# Designing a nanobody against YwnH

The target was the putative bacterial phosphinothricin acetyltransferase YwnH.

Target sequence: MTADTEPVSVEDRRQWFLNHSEKRPLYVKTDEDGNIYGWLSFETFYGRPAYNGTVEMSIYLNQDYRGKGLGSLFLQEAIDLAPSLGIRTLLAFIFGHNEASIRLFKKHGFETWGHLPRIAEMDGSRYDLDILGKEL

Starting nanobody, numbered sequentially like the target: EVQLVESGGGLVQPGGSLRLSCTASGMSLPILAMGWYRQAPGNQRELAATIFYNGVTLYADSVKGRFTISRDKNTVYLQMNSLKPEDTAVYYCHLILGDGALYGENYWGQGTQVTVSS

Computed backbone of the complex, before any changes:
């Protein structure tokens, strides 16, 4: 049985990208011209057997698709897919100042499980990281 | 401010090769993807190749087997082999930034011309 909610989008064809590392896929959304407008990925957390049911989830949607409810639908789609991959715990790593995304994830049952101050650095600036978690 | 510096375009005969590069700087969010889109005269811009933060690549069917995308830190490369006249286009570097928590930001280079002609 394939994942029935696949593929998440396609112009004239469906695209499935399975990450070659252990059923940790990257699902890409493309428009009719083949342009990428979003994706969903599940990444291994920590890499030890005890954590095999736990993944870091990452989602992307092009900012031009904002305001159409697609973010909530895409996040719910990711939550619905996860059990079929053997996932019992979802983690999302979100910059602390990204309040809109934090609110959206909490609306879908995520809770703040951790806060890591100033752990990220890019081009001379430091950023806080929030870890949001959801048990499935 | 985010900047994209492209290089490597030019004129080449059919069957020839070119290597494009694009270096990104000034980012305040992680790189989620880098790649190239191309636009021939009279056509819409279309994806040629993308490499994602986890190393996964995506190619347009028209370039599979001939183009190879790779990335080293903030620089993305497109090796274009066995070039055909239909590959003639302006190639735009494309950068997606985000923290993986939904909306990301898109940036485009100024474009570099690739011309494949006898």
């Amino acid at each position: 049985m394939t994942a029935d909610t696949e593929p998440v989008s396609v112009e004239d064809r469906r695209q499935w990208f399975l990450n070659h590392s252990e059923k940790r896929p990257l699902y890409v959304k493309t428009d009719e011209d083949g342009n990428i407008y979003g994706w969903l990925s599940f990444e291994t957390f920590y890499g030890r057997p005890a954590y095999n049911g736990t993944v870091e989830m990452s989602i992307y949607l092009n900012q031009d698709y904002r305001g159409k409810g697609l973010g909530s639908l895409f996040l719910q789609e990711a939550i619905d897919l996860a059990p079929s991959l053997g996932i019992r715990t979802l983690l999302a790593f979100i910059f602390g100042h990204n309040e809109a995304s934090i609110r959206l994830f909490k609306k879908h049952g995520f809770e703040t499980w951790g806060h890591l101050p100033r752990i990220a650095e890019m081009d001379g600036s430091r950023y806080d990281l929030d870890i949001l978690g959801k048990e499935l | 401010e985010v900047q994209l510096v492209e290089s490597g375009g030019g004129l080449v005969q059919p069957g020839g090769s070119l290597r494009l590069s694009c270096t990104a700087s000034g980012m305040s969010l992680p790189i989620l993807a880098m790649g190239w889109y191309r636009q021939a005269p009279g056509n819409q811009r279309e994806l040629a190749a993308t490499i994602f933060y986890n190393g996964v690549t995506l190619y347009a069917d028209s370039v599979k087997g001939r183009f190879t995308i790779s990335r080293d830190k903030n620089t993305v490369y497109l090796q274009m082999n066995s070039l055909k006249p239909e590959d003639t286009a302006v190639y735009y570097c494309h950068l997606i930034l985000g923290d993986g928590a939904l909306y990301g930001e898109n940036y485009w280079g100024q474009g570099t011309q690739v011309t494949v002609s006898s």

All structures and binding effects described here came from computation, and none was measured in an experiment.

## Candidate 1

Carrying N54V/L58E/G100A/L102M, the binder was predicted to interact far more weakly than the baseline, the best design so far and here the starting nanobody. In CDR2, N54 had hydrogen-bonded to target E43, and L58 had rested on target I36. In CDR3, G100 and L102 had formed backbone hydrogen bonds with the target strand around I59. The mutant could not be placed reliably, so its contacts were unknown, and the mutations were discarded.

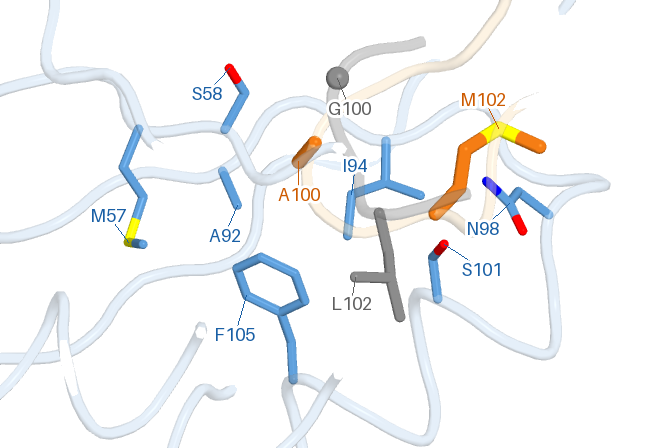
L102M and G100A near target S58, I94 and S101, with old side chains gray, new ones orange and target residues blue. Dashes in these pictures mark polar contacts in a single prediction; some don't hold up in repeat predictions, and the text doesn't count them.

## Candidate 2

Relative to the baseline, A101T/L102I/G104T/E105T strengthened the predicted association. Within CDR3, T101 lay against target N98 instead of I94, and I102 kept its packing on target I59 and its backbone bond to L61. T104 added a side chain against target W39 and Y60, while T105 hydrogen-bonded to target Q63, which E105 had only grazed. CDR1 lost contacts with target F95 and D123. Threonine and isoleucine branch at the beta carbon and favor extended backbones, which may have suited pairing with a target strand. All four mutations entered the baseline.

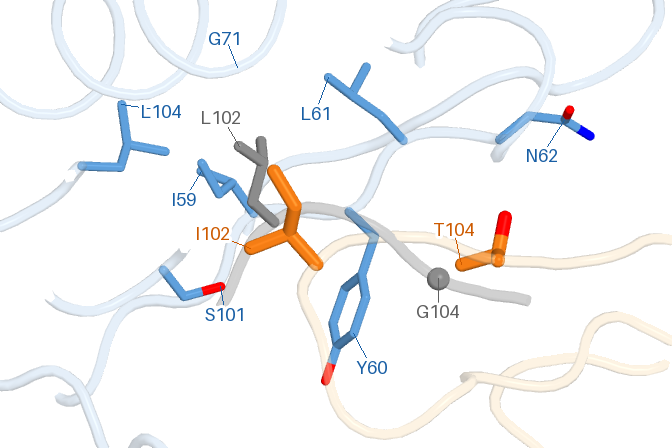
L102I and G104T beside target I59, Y60, L61 and N62.

## Candidate 3

The binder was modified by N106G, and its predicted affinity fell. N106, in CDR3, had only brushed target I36 and N62, and glycine made no lasting contact. The binder also shifted, separating T104 from target W39 and Q44 from target D33. The asparagine perhaps helped hold the loop in a shape that flexible glycine could not maintain, and it was retained.

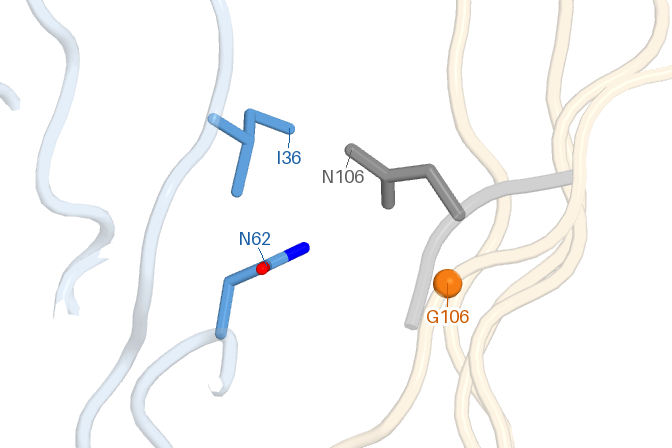
N106G near target I36 and N62.

## Candidate 4

With I102L, the binder was expected to bind less avidly. Leucine kept the backbone bond to target L61 and spread its packing from target I59 to Y60 and L61, yet T104 came away from target W39. Broader contact at one position therefore did not ensure a better interface. Isoleucine's shape may have positioned the neighboring CDR3 residues better, and it stayed.

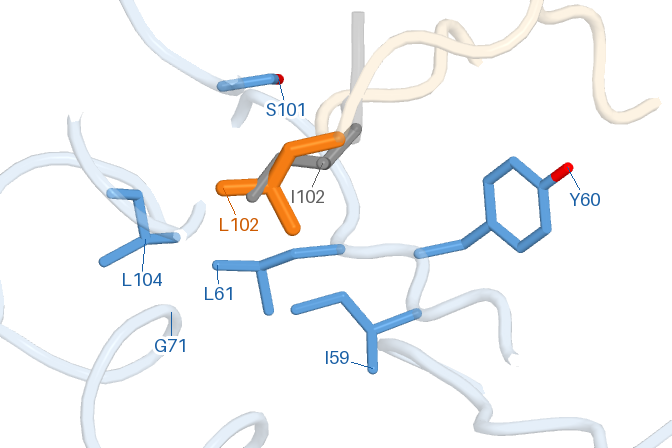
I102L beside target I59, Y60 and L61.

## Candidate 5

Carrying S28K/V56P/I102R/T104S, the binder formed a much weaker modelled interaction than the baseline. K28 in CDR1 reached target D123, and P56 in CDR2 added contact with target H20. R102 hydrogen-bonded to target S101 but brought a charge beside the hydrophobic target residues I59 and L104. S104 kept the backbone bonds but, lacking threonine's methyl group, no longer packed against target W39 and Y60. Either CDR3 change could have been costly, though neither was isolated, and the set was dropped.

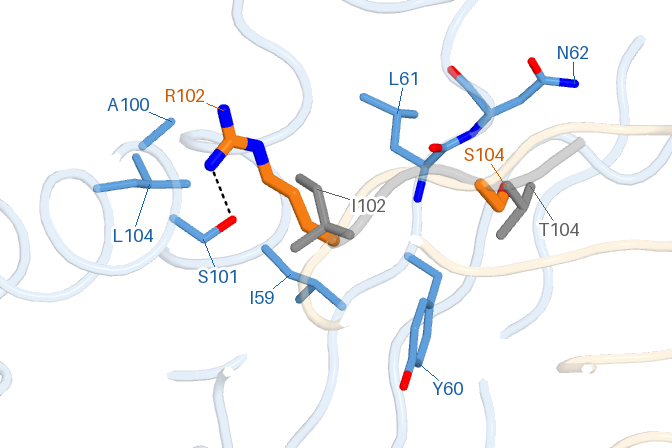
I102R and T104S among target I59, Y60, L61, S101 and L104.

## Candidate 6

Relative to the baseline, Y53K/L58Q greatly weakened the predicted association. In CDR2, Y53 had hydrogen-bonded to target S41 and E43, and L58 had by now settled against target L18. Lysine might seem a natural partner for E43, but no dependable structure of the complex emerged to show such a pairing. Both mutations replaced largely nonpolar surface with flexible polar chains, a possible cause. Neither was kept.

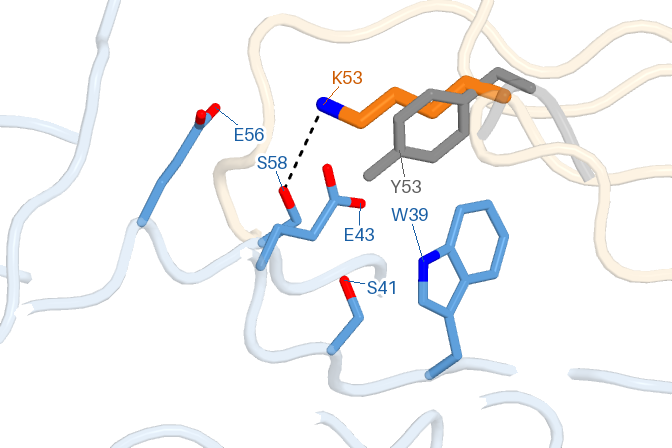
Y53K near target W39, S41 and E43.

## Candidate 7

The mutations S28N/I102V/Y103Q/T105L were introduced, and computed affinity fell sharply. S28 had scarcely met target D123, but the CDR3 residues had been well engaged: I102 with target I59, Y103 with target L61, Q63 and R66, and T105 through a hydrogen bond to target Q63. The replacements shortened one hydrophobic side chain and removed a ring and a hydroxyl group. The binder's placement was too uncertain to tell which mattered, and the baseline stood.

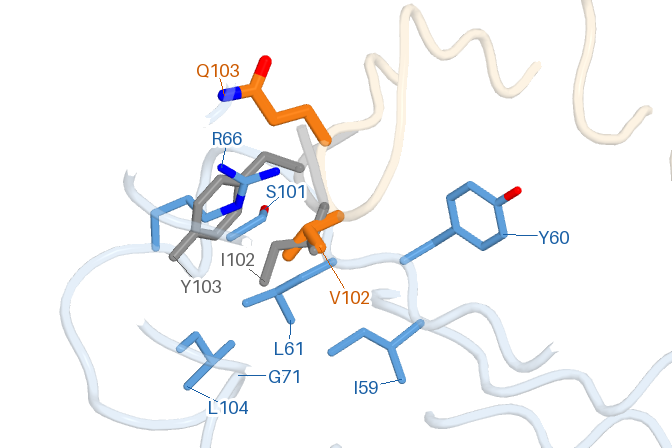
I102V and Y103Q near target I59, L61 and R66.

## Candidate 8

With Y103R, the binder was predicted to bind far less avidly. Arginine still reached target Q63 and R66, but it lost tyrosine's packing against target L61. It also put a positive charge next to that of R66. Lost hydrophobic contact and charge repulsion were both plausible explanations, and tyrosine remained in this CDR3 position.

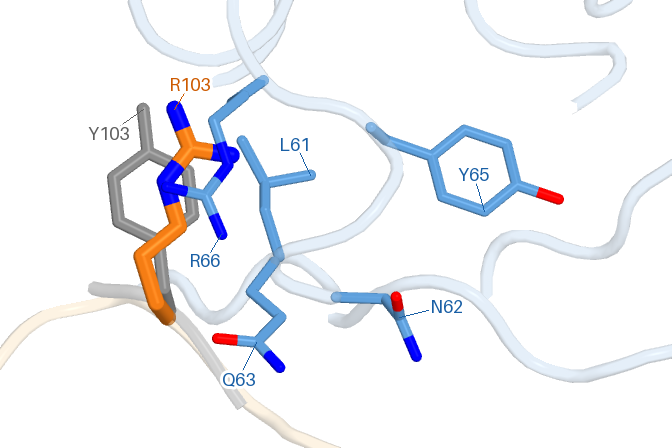
Y103R beside target L61, Q63 and R66.

## Candidate 9

Carrying P30D/L32S/L58I/T101K, the binder made a weaker predicted interaction than the baseline. In CDR1, P30 had lain against target M122 and L32 against target W39 and Y60, and their polar replacements held no stable contact. I58 traded target L18 for F17 and V28, while K101 stayed on target N98. Uncovering the hydrophobic surfaces under CDR1 seemed the likeliest cost, although the mutations were tested only together. None was carried forward.

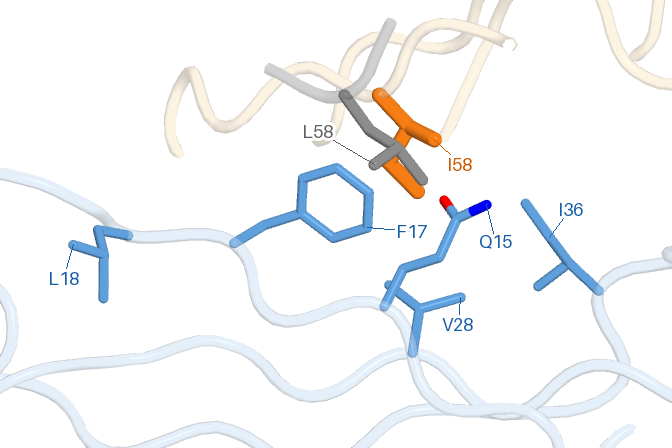
L58I near target F17, L18 and V28.

## Candidate 10

Relative to the baseline, P30L/Y53F strengthened the modelled association. L30 lay against target M122, as proline had. F53, lacking the hydroxyl group, gave up the hydrogen bonds to target S41 and E43 and kept no consistent contact, while L58 left target L18. These contacts did not explain the gain, although leucine may have fitted the methionine better. Both mutations joined the baseline, with the credit unresolved.

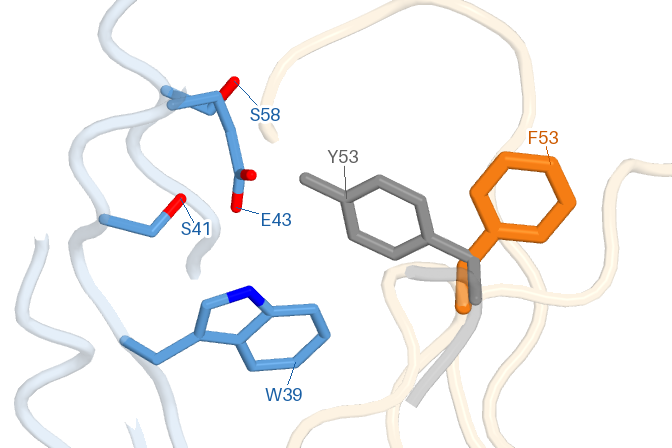
Y53F near target W39, S41 and E43.

## Candidate 11

The binder was altered by D99F, and its expected affinity fell. D99, in CDR3, had only skimmed target M122, whereas phenylalanine packed against target F95, H97, M122 and Y127. That looked like a good home for an aromatic ring, but T104 lost target W39. Accommodating the ring may have pulled the loop from a more valuable position, and aspartate was kept.

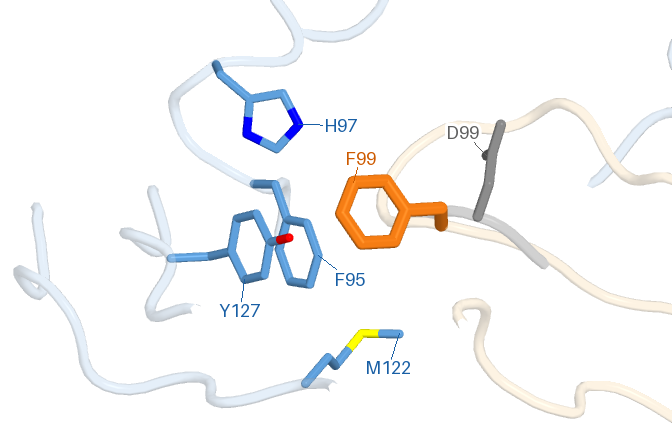
D99F among target F95, H97, M122 and Y127.

## Candidate 12

With L32I/G100N/Y103F/T104Y, the binder was computed to bind much less avidly. I32 kept target W39 but lost Y60. N100 pressed against target F93 and F95 where glycine had made only slight contact, F103 preserved tyrosine's partners, and Y104 extended its packing to target L61 and N62. In CDR2, N54 lost its hydrogen bond to target E43, and L58 left target V28. Added bulk in CDR3 may have displaced the binder, but no mutation could be singled out, and all were discarded.

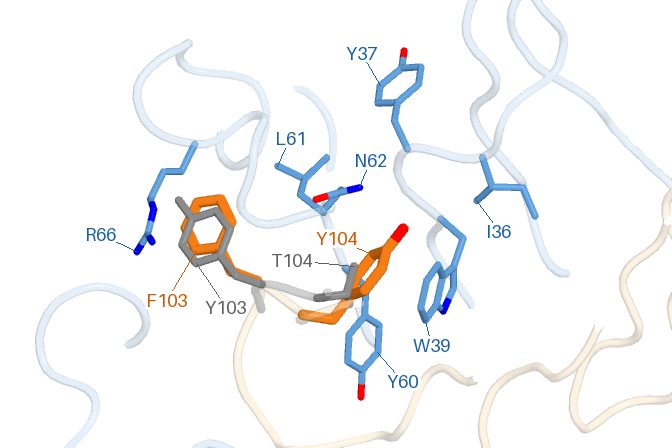
T104Y and Y103F near target W39, Y60, L61 and R66.

## Candidate 13

Carrying L29G/T50S/L58M/T104N, the binder had a weaker predicted interaction than the baseline. G29 in CDR1 gained a backbone hydrogen bond to target D123. In CDR2, S50 nearly lost the contact that threonine had made with target I36, while M58 reached both target V28 and I36. N104 preserved the backbone bonds but, like serine earlier, gave up packing against target W39 and Y60. The lost packing may have outweighed the gains, and the combination was set aside.

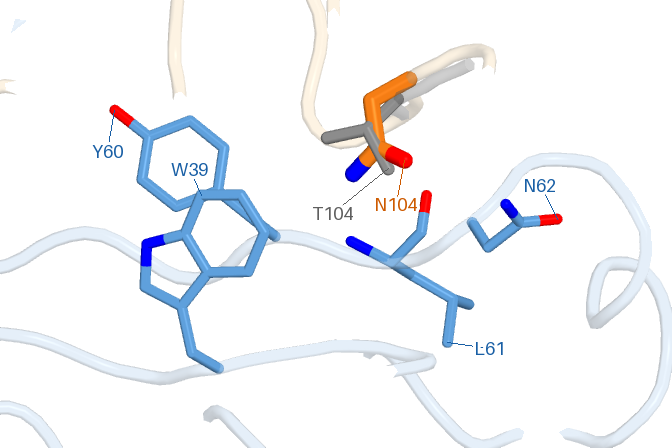
T104N beside target W39, Y60, L61 and N62.

## Candidate 14

Relative to the baseline, L29G alone strengthened the predicted association. Leucine had held no regular contact, whereas glycine again formed the backbone hydrogen bond to target D123. Its conformational freedom probably let CDR1 turn toward that target loop. The result also implied that the other three mutations in candidate 13 had together masked a benefit. L29G entered the baseline.

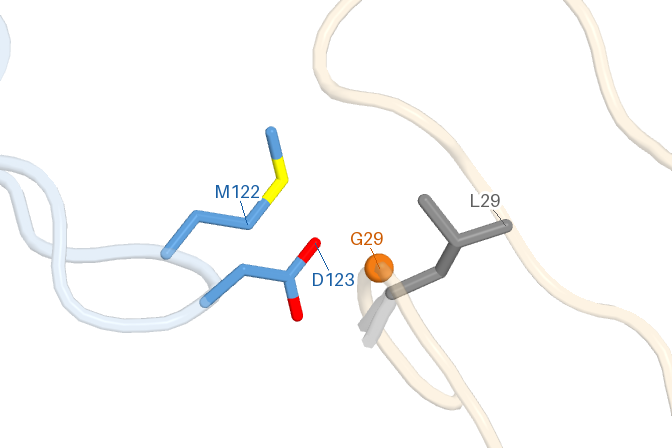
L29G near target M122 and D123.

## Candidate 15

The binder received D99E/I102T, and its modelled affinity dropped steeply. The longer E99 reached target F95 and M122 and hydrogen-bonded to target H97. T102 gained a hydrogen bond to target S101 but lost isoleucine's packing on target I59. Elsewhere, T104 again left target W39, and N54 stopped packing against target E43. The new polar contacts apparently failed to repay the lost packing, and neither mutation was kept.

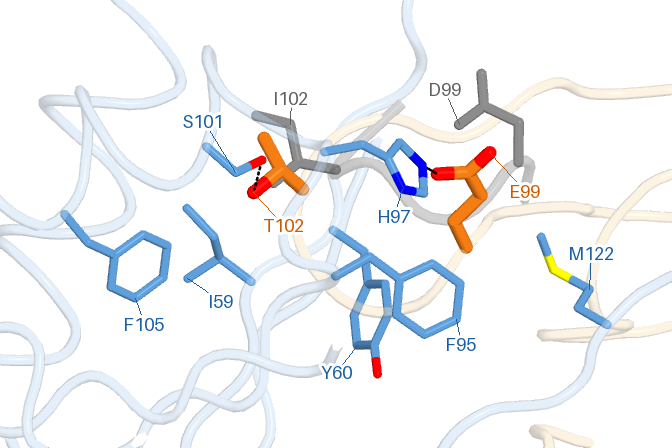
I102T and D99E near target I59, F95, H97 and S101.

## What the predictions favored

The best design was candidate 14, which carried L29G/P30L/Y53F/A101T/L102I/G104T/E105T and was predicted to bind far better than the starting nanobody, with a confidently modelled interface.

Final sequence: EVQLVESGGGLVQPGGSLRLSCTASGMSGLILAMGWYRQAPGNQRELAATIFFNGVTLYADSVKGRFTISRDKNTVYLQMNSLKPEDTAVYYCHLILGDGTIYTTNYWGQGTQVTVSS

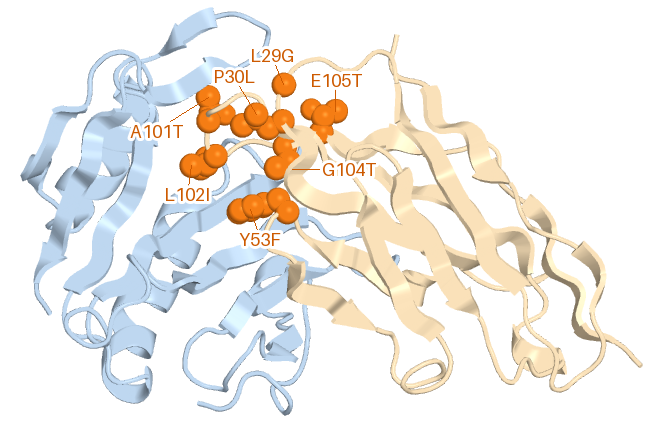
The final complex, with the target pale blue, the binder pale orange and side chains that differ from the start as orange spheres.

The predictions favored a CDR3 whose backbone paired with target L61 and Q63. Along this stretch, they preferred isoleucine at binder position 102 against target I59, tyrosine at 103 across target L61 and R66, and compact threonine at 104 against target W39 and Y60. They also favored asparagine over glycine at 106.

In CDR1, the preferred design had glycine at 29 for a backbone bond to target D123, with hydrophobic leucines at 30 and 32 covering target M122, W39 and Y60. In CDR2, T50, F52, V56 and L58 covered a hydrophobic surface including target F17, L26, V28 and I36, and N54 hydrogen-bonded to target E43. Framework residues Y37 and Q44 added hydrogen bonds to the target loop from D33 to I36.

The predictions disfavored arginine at binder position 103, and designs with polar residues at 102 or larger ones at 99 also fared worse. Above all, they argued against adding local contacts at the expense of existing packing, since every candidate seen to lose the contact between binder position 104 and target W39 was predicted to bind more weakly.